Mutational scan of a nanobody against a PemK/MazF family toxin

Target, a type II toxin-antitoxin system PemK/MazF family toxin from Alphaproteobacteria: MVAAQDQFPDAGDLYWLDFGEASGHEQSGRRPALVVSPRSYNSSSSFVVVCPVTRQSKPWPYKVPLVASSEISGFVLVDQVRSVDRRLRLRRFGGRASDDSLSEVRSVLASILGIPVAP

Starting binder, a nanobody numbered sequentially along its chain: QVQLVESGGGLVQAGGSLRLSCAASGSTLSGYNVGWYRQAPGKQRDFLAVITSSGAILYADSVKGRFTISRDNAKNTAYLQMNSLKVEDTAVYYCAAYRYGIDANVYWGQGTQVTVSS

The predicted pose of the binder on its target:
């Protein structure tokens, strides 16, 4: 049984994780990432949905500034969202993003996915 | 398309303050994220601060606590208040505007010089 502190990641959590080998323009290697899938999904799946975090500050409409109570700082690369195996990829908890940063990331993600927010 | 013009630069003694303005025309700034950047001679353009269209703010570590970004949508203008200026803050300062999820365009101003003397 997993202890409460060792339980599943939740949306807004930051982790250091291993993205593996680079593929095209995707982020690779060991990088911080923001969890965007909720605990209810993460606890029922082997997977977690994340967006990588970069310190590269060149403006881009799909980068969201990360405001967090965390050693991790930078910008969330929302257009590099990916599903990763939780046990194989998540290495170390890195703090939490602010609710505002998470909300912004989710809004940009909906835009990328063509999900209508409401007319 | 939005056009941006920076102003408020000039010569200031170390320890002093300046307020930079980024005035927008051609489109309302309210839907845009606005960032401030600077470039010293022979160096790359460095990020300073960004304020999103929703009001979220992020600062570079090098200026946190000394610089304050803000916006006034009624005046179609963004600002960078710079306090406790140091000689190493000497650079050309640029603002940039862009919108989440609409297009890949980033709009830049032409820059304003800030010179900090010791």
């Amino acid at each position: 049984m997993v202890a409460a502190q060792d339980q599943f990641p939740d949306a807004g959590d930051l982790y250091w994780l291993d993205f593996g080998e680079a593929s095209g323009h995707e982020q690779s290697g060991r990088r911080p990432a923001l969890v965007v899938s909720p605990r209810s999904y993460n606890s029922s799946s082997s997977f977690v949905v994340v967006c990588p975090v970069t310190r590269q500050s060149k403006p881009w409409p799909y980068k969201v500034p990360l405001v967090a109570s965390s050693e991790i700082s930078g910008f969330v690369l929302v257009d590099q969202v990916r599903s990763v195996d939780r046990r194989l990829r998540l290495r170390r908890f890195g703090g939490r993003a602010s609710d505002d940063s998470l909300s912004e990331v989710r809004s940009v993600l909906a835009s990328i996915l063509g999900i209508p927010v409401a007319p | 398309q939005v056009q941006l013009v920076e102003s408020g630069g000039g010569l200031v003694q170390a320890g002093g303050s300046l307020r930079l303005s980024c005035a927008a025309s051609g489109s309302t700034l309210s839907g845009y994220n606005v960032g401030w950047y600077r470039q010293a001679p022979g160096k790359q353009r460095d990020f300073l601060a960004v304020i999103t269209s929703s009001g979220a703010i992020l600062y570079a570590d090098s200026v946190k606590g000394r610089f304050t970004i803000s916006r006034d949508n009624a005046k179609n203008t963004a600002y960078l208040q710079m306090n406790s200026l140091k000689v190493e803050d000497t650079a050309v300062y640029y603002c940039a505007a862009y919108r989440y999820g609409i297009d890949a365009n980033v709009y830049w101003g032409q820059g304003t010089q800030v010179t900090v003397s010791s």

All structures were predicted, and the effect of each mutation was inferred by computation rather than measured.

Variant 1. The starting binder, serving as the first reference, received V34I, Y98W and A104L. In CDR3, Y98 had packed against target P59 and W60, and A104 against target W60, while V34 in CDR1 had no consistent contact. The combination was predicted to weaken binding. No reliable pose emerged, so the effects of the three larger side chains could not be separated.

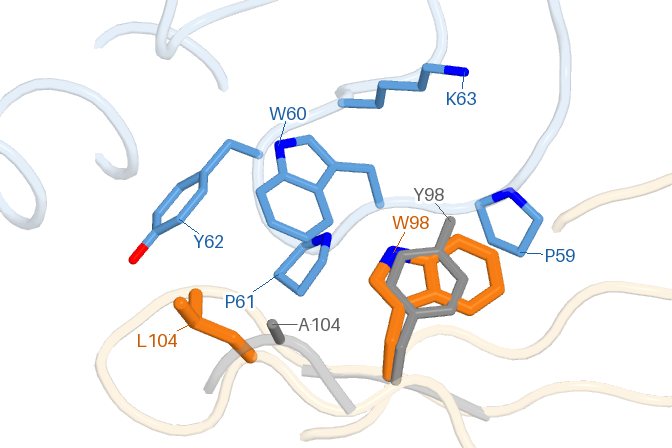
Y98W and A104L near target P59, W60 and P61, with old side chains in gray, new ones in orange and target residues in blue. These views use one predicted model apiece and draw its polar contacts as dashes; the text follows the consensus of the predictions, so the two can differ.

Variant 2. A56H, G101M and A104V were made together. A56 in CDR2 had no stable contact, G101 grazed target P61, Y62 and S111, and A104 rested on target W60. The set was computed to be unfavorable, and its placement was uncertain. Replacing glycine may have restricted the CDR3 backbone, although either other mutation could have been responsible.

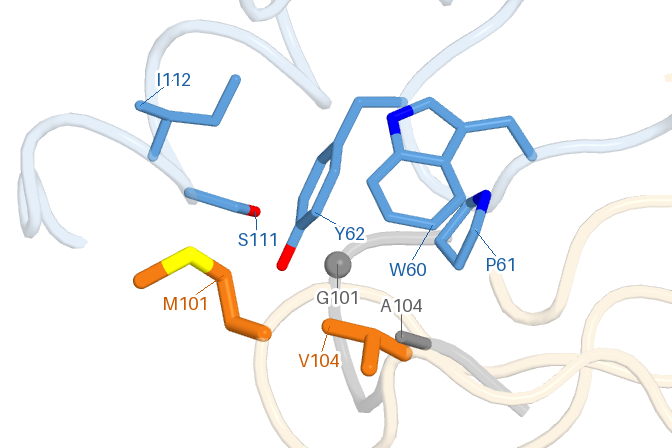
G101M and A104V near target W60, P61, Y62 and S111.

Variant 3. This variant combined V50F, I57V and G101Q. V50 in CDR2 had packed against target P65, I57 had brushed target V67, and G101 lay at the edge of target P61, Y62 and S111. Binding was predicted to weaken greatly, with no dependable pose. A phenyl ring may have been too large for the space beside target P65, and the glycine had again been removed.

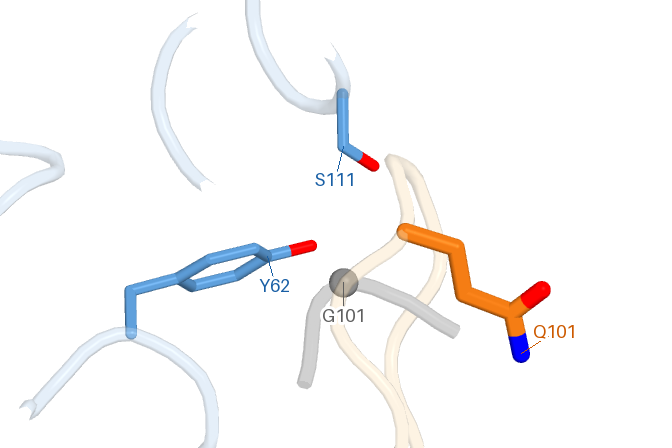
G101Q near target Y62 and S111.

Variant 4. Y98W was paired with I102G. Y98 had covered target P59 and W60, whereas I102 had no regular contact. The pair was computed to be unfavorable. W98 kept target P59 but lost W60, and the backbone of G102 formed a hydrogen bond to target Y62. In this background, the new bond apparently did not make up for the lost packing.

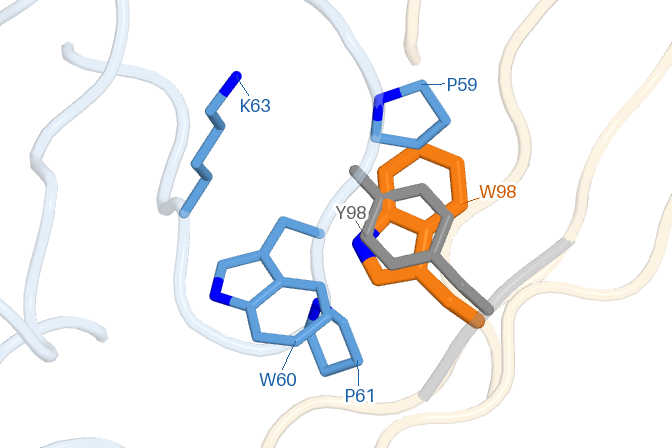
Y98W near target P59, W60 and P61.

Variant 5. I57V, Y100M and G101M were introduced. Y100 in CDR3 had packed broadly across target V64, P65, E104 and V108, while I57 only skimmed target V67, and G101 target P61, Y62 and S111. A large weakening of binding was predicted, and the binder could not be placed with confidence. Loss of the tyrosine was a plausible cause, since methionine offers neither its flat ring nor its hydroxyl, but it was not tested alone.

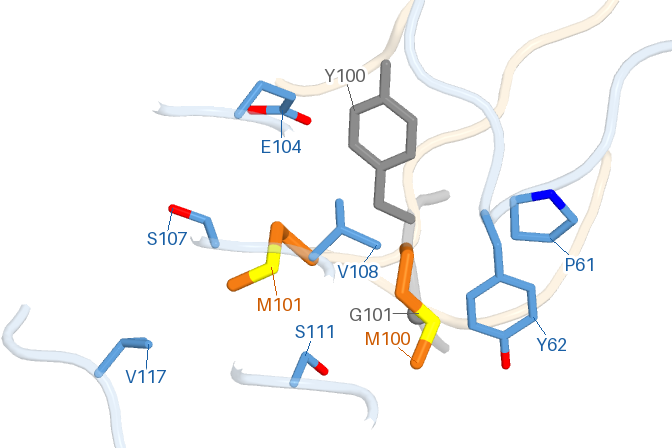
Y100M and G101M near target P61, Y62, E104 and V108.

Variant 6. The mutations were A56N in CDR2 and R99V in CDR3. A56 had made no lasting contact, and R99 had just reached target P61. The pair was predicted to strengthen binding greatly and became the reference. N56 packed against target E104 and formed a hydrogen bond with it, while V99 remained marginal to target P61. Elsewhere, binder T52 gained packing on target E104, binder Y100 a hydrogen bond to it, and binder G101 a backbone hydrogen bond to target Y62. An amide is a good donor for a carboxylate, so N56 probably helped organize a polar network around the glutamate, though R99V may also have contributed.

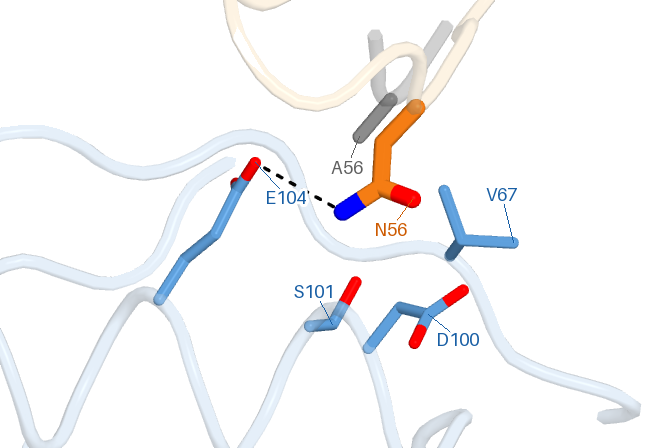
A56N near target D100, S101 and E104.

Variant 7. Y98W and I102G were applied again, now alongside N56 and V99. In this reference, Y98 packed against target P59 and P61, and the backbone of I102 bonded to target Y62. The mutations were computed to be favorable, and both were carried forward. W98 packed only on target P59, and G102 made slight contact with target Y62. However, binder G101 gained a backbone-to-backbone hydrogen bond with target P61, and binder S54 and Y100 gained packing on target E104. A more flexible CDR3 may have settled better once CDR2 was anchored. The reversal from variant 4 showed that the same pair could have opposite effects in different backgrounds.

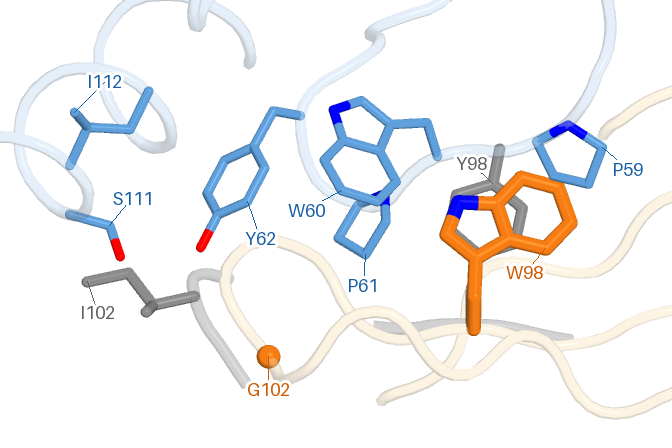
Y98W and I102G near target P59, W60, P61 and Y62.

Variant 8. L58F, Y100W and V106A were combined. L58 had packed against target P65 and F75, and V106 against target P59. Y100 had contacted target V64, E104 and V108, with a hydrogen bond to the glutamate. The result was computed to be strongly unfavorable. F58 kept target P65 but traded F75 for V67, D100 and S101. W100 retained target V108 and the hydrogen bond, but exchanged packing on target V64 and E104 for P61. A106 had no consistent contact. Binder V50 also lost target P65, W98 moved from target P59 to P61, and the G101 backbone bond disappeared, suggesting that the larger rings had shifted the interface.

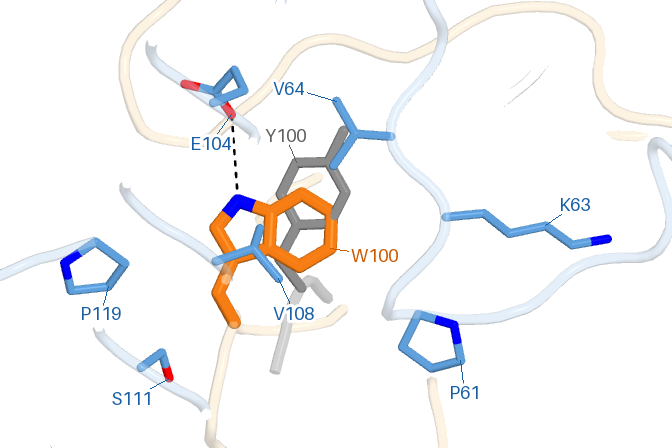
Y100W near target P61, V64, E104 and V108.

Variant 9. S54V and L58F were both in CDR2. S54 had packed against and hydrogen-bonded to target E104, and L58 had lain on target P65 and F75. Predicted binding weakened sharply, and no trustworthy pose was found. Valine cannot donate a side-chain hydrogen bond, and phenylalanine may again have fitted poorly in place of leucine.

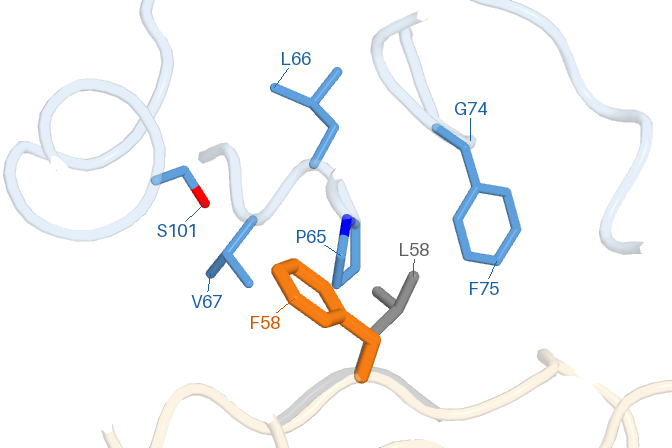
L58F near target P65, V67 and F75, with the variant overlaid on the earlier design's pose.

Variant 10. V50I, S54P and V106L were made next. V50 had contacted target P65, S54 had bonded to target E104, and V106 had contacted target P59. The trio was computed to be highly unfavorable. I50 and L106 kept their partners, and P54 still packed against target E104, but without a hydrogen bond. Binder N56 also lost its bond to that glutamate, and binder Y100 its packing there. The damage thus seemed to center on the polar network, perhaps because proline removed a donor and constrained the loop.

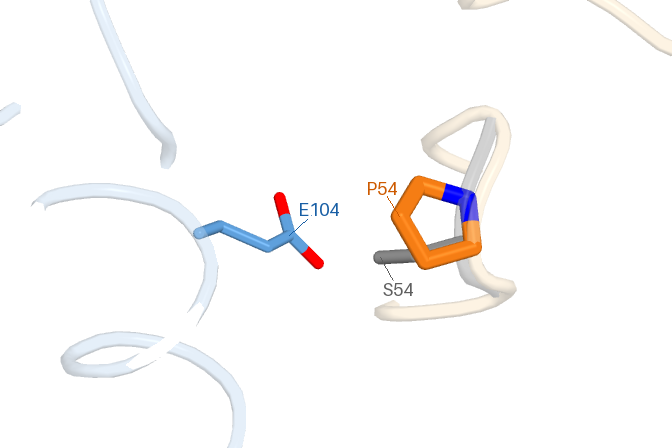
S54P beside target E104.

Variant 11. L29I accompanied N56L. L29 in CDR1 had no steady contact, while N56 packed on target D100 and E104 and hydrogen-bonded to the backbone of the former and to the latter. Predicted binding was essentially unchanged, and the reference was kept. I29 stayed out of contact, and L56 packed against target P65, V67 and E104. Binder S54 lost packing on target E104, and binder A104 on target W60. New hydrophobic contact apparently offset the losses, suggesting that position 56 could work in either a polar or a nonpolar way.

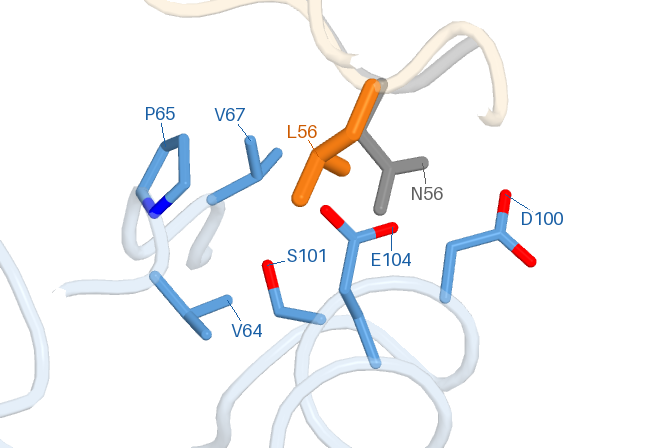
N56L near target P65, V67, D100 and E104.

Variant 12. Three CDR2 mutations were combined: V50I, N56K and L58M. V50 had rested on target P65, N56 had bridged target D100 and E104, and L58 had rested on target P65 and F75. They were predicted to weaken binding severely, and the pose was unresolved. Lysine might have been expected to suit two acidic neighbors, but its length or the altered packing at positions 50 and 58 may have outweighed any attraction.

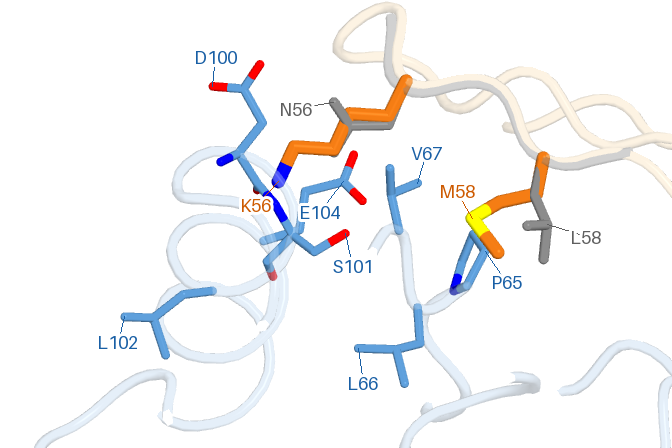
L58M and N56K near target P65, V67, D100 and E104, with the variant overlaid on the earlier design's pose.

Variant 13. The reference received V34I, A104L and V106A. V34 had no regular contact, A104 packed against target W60, and V106 against target P59. This set was predicted to strengthen binding and became the reference. L104 reached both target W60 and P61, A106 kept target P59, and I34 remained out of contact. Framework Y37 of the binder regained a hydrogen bond to the backbone of target S57, although binder S54 lost packing on target E104. Leucine probably covered the tryptophan and proline rings more fully, but no mutation was isolated, and each had appeared earlier in an unfavorable combination.

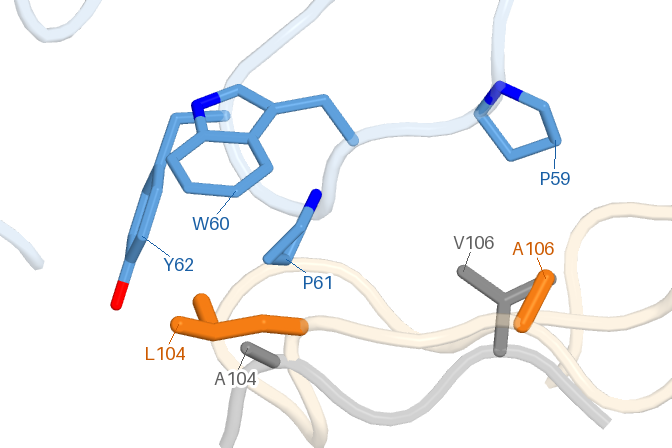
A104L and V106A near target P59, W60 and P61.

Variant 14. S54T was paired with N56D. Both old residues had hydrogen-bonded to target E104, and N56 had also packed on target D100 and bonded to its backbone. The computed effect was very unfavorable. T54 hardly reached target E104, while D56 packed on target V67 and placed its negative charge close to target D100. Binder T52 and Y100 both lost their hydrogen bonds to target E104, and T52 its packing as well. Replacing a donor with a carboxylate beside two acidic residues probably disrupted the network, with threonine's extra methyl a possible contributor.

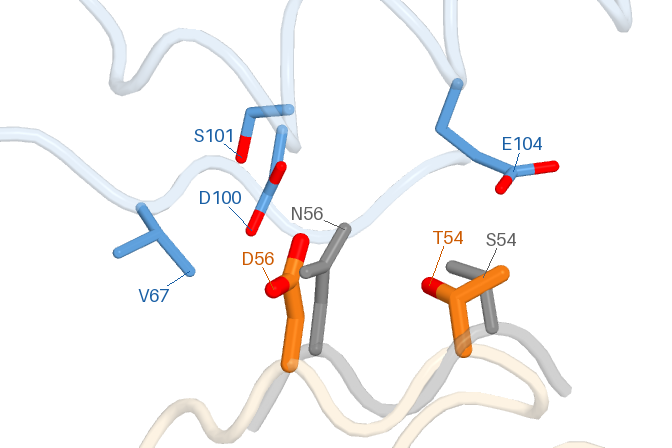
N56D and S54T near target V67, D100 and E104.

Variant 15. W98F and G102F were made in CDR3, where W98 had packed against target P59 and G102 had lightly touched target P61. Binding was predicted to be much weaker. With no reliable pose, the cause stayed uncertain. Position 102 had accommodated isoleucine in earlier references, but a rigid ring may not have suited the loop's present shape.

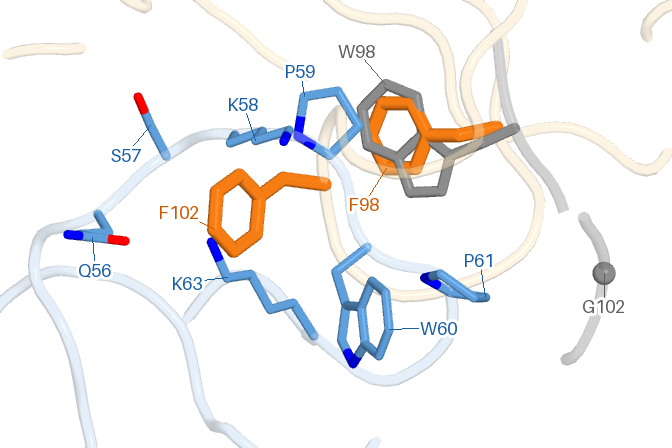
G102F and W98F near target P59, W60 and P61, with the variant overlaid on the earlier design's pose.

Variant 16. S54G and Y100R replaced two hydrogen-bond partners of target E104. Y100 had also packed against target V64, E104 and V108. The pair was computed to be strongly unfavorable, and no convincing placement was obtained. Arginine could in principle have paired with the glutamate, but it probably matched the two valines poorly, and glycine removed a hydroxyl as well.

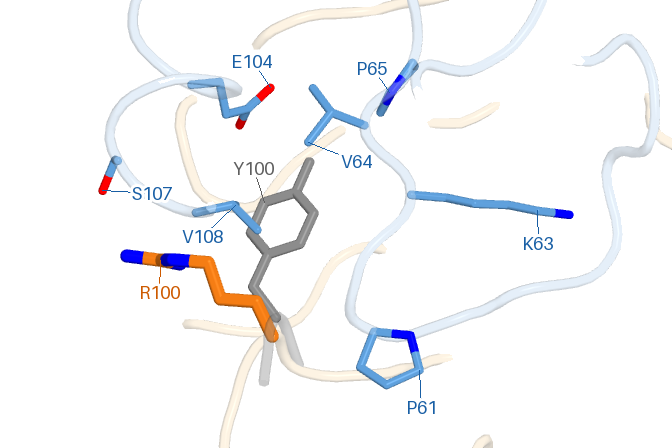
Y100R near target V64, E104 and V108, with the variant overlaid on the earlier design's pose.

Variant 17. Y100S was combined with G102T. Y100 had spanned target V64, E104 and V108, and G102 had grazed target P61. The prediction was a major weakening of binding, again without a settled pose. Serine kept a hydroxyl but probably lacked the reach and surface of tyrosine, while threonine may have stiffened the loop.

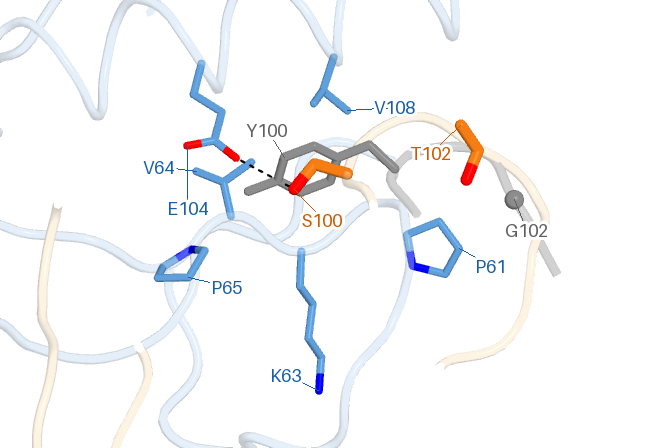
Y100S and G102T near target P61, V64, E104 and V108.

Variant 18. I57K, G102E and A106S were introduced. I57 had brushed target V67, G102 had brushed target P61, and A106 had packed against target P59. The combination was computed to be highly unfavorable. K57 still just reached target V67, E102 skimmed target Y62, and S106 kept target P59, while binder G101 gained a backbone hydrogen bond to target Y62. These small contact changes did not explain the size of the effect.

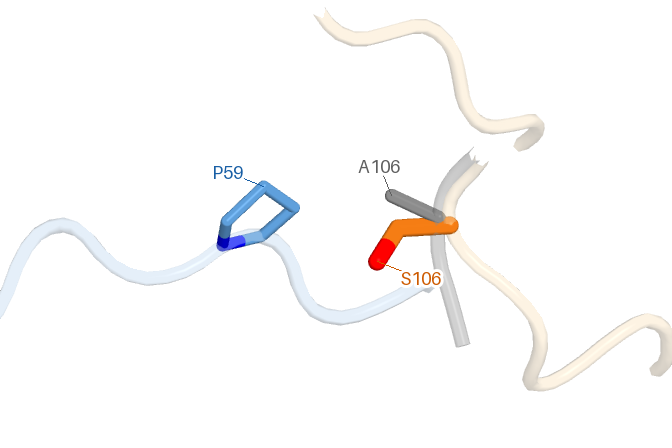
A106S beside target P59.

The best design was variant 13, which carried V34I, A56N, Y98W, R99V, I102G, A104L and V106A. It had a confidently modelled interface and was predicted to bind far more strongly than the starting nanobody.

Final binder: QVQLVESGGGLVQAGGSLRLSCAASGSTLSGYNIGWYRQAPGKQRDFLAVITSSGNILYADSVKGRFTISRDNAKNTAYLQMNSLKVEDTAVYYCAAWVYGGDLNAYWGQGTQVTVSS

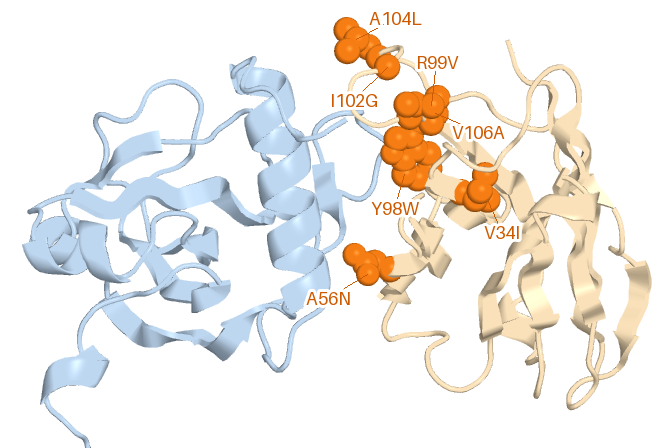
The final complex, with the target in pale blue, the binder in pale orange and the side chains that differ from the start as orange spheres.

The predictions favored a binder that surrounded target E104 with neutral hydrogen-bond donors, supplied by T52, S54, N56 and Y100. Binder Y100 also packed against target V64 and V108. Every variant replacing Y100 or S54 was strongly unfavorable, although each carried other mutations. Binder position 56 accepted asparagine or leucine, whereas variants with aspartate or lysine there fared poorly.

On the target's loops, the predictions favored fitted nonpolar packing. Binder V50 and L58 covered target P65, and binder F47 and L58 met target F75. Binder Y37, W98, A106 and W108 gathered around target P59, with Y37 also bonding to the backbone of target S57, and binder L104 lay on target W60 and P61. Glycine was favored at binder position 101, whose backbone bonded to target P61, and at position 102 in the later backgrounds.

The computed results argued against larger side chains at binder positions 50 and 58, negative charge near target D100, and loss of the hydroxyls directed at target E104. Because all mutations were tested in groups, and one pair reversed its effect between backgrounds, these preferences applied most securely to the combinations examined.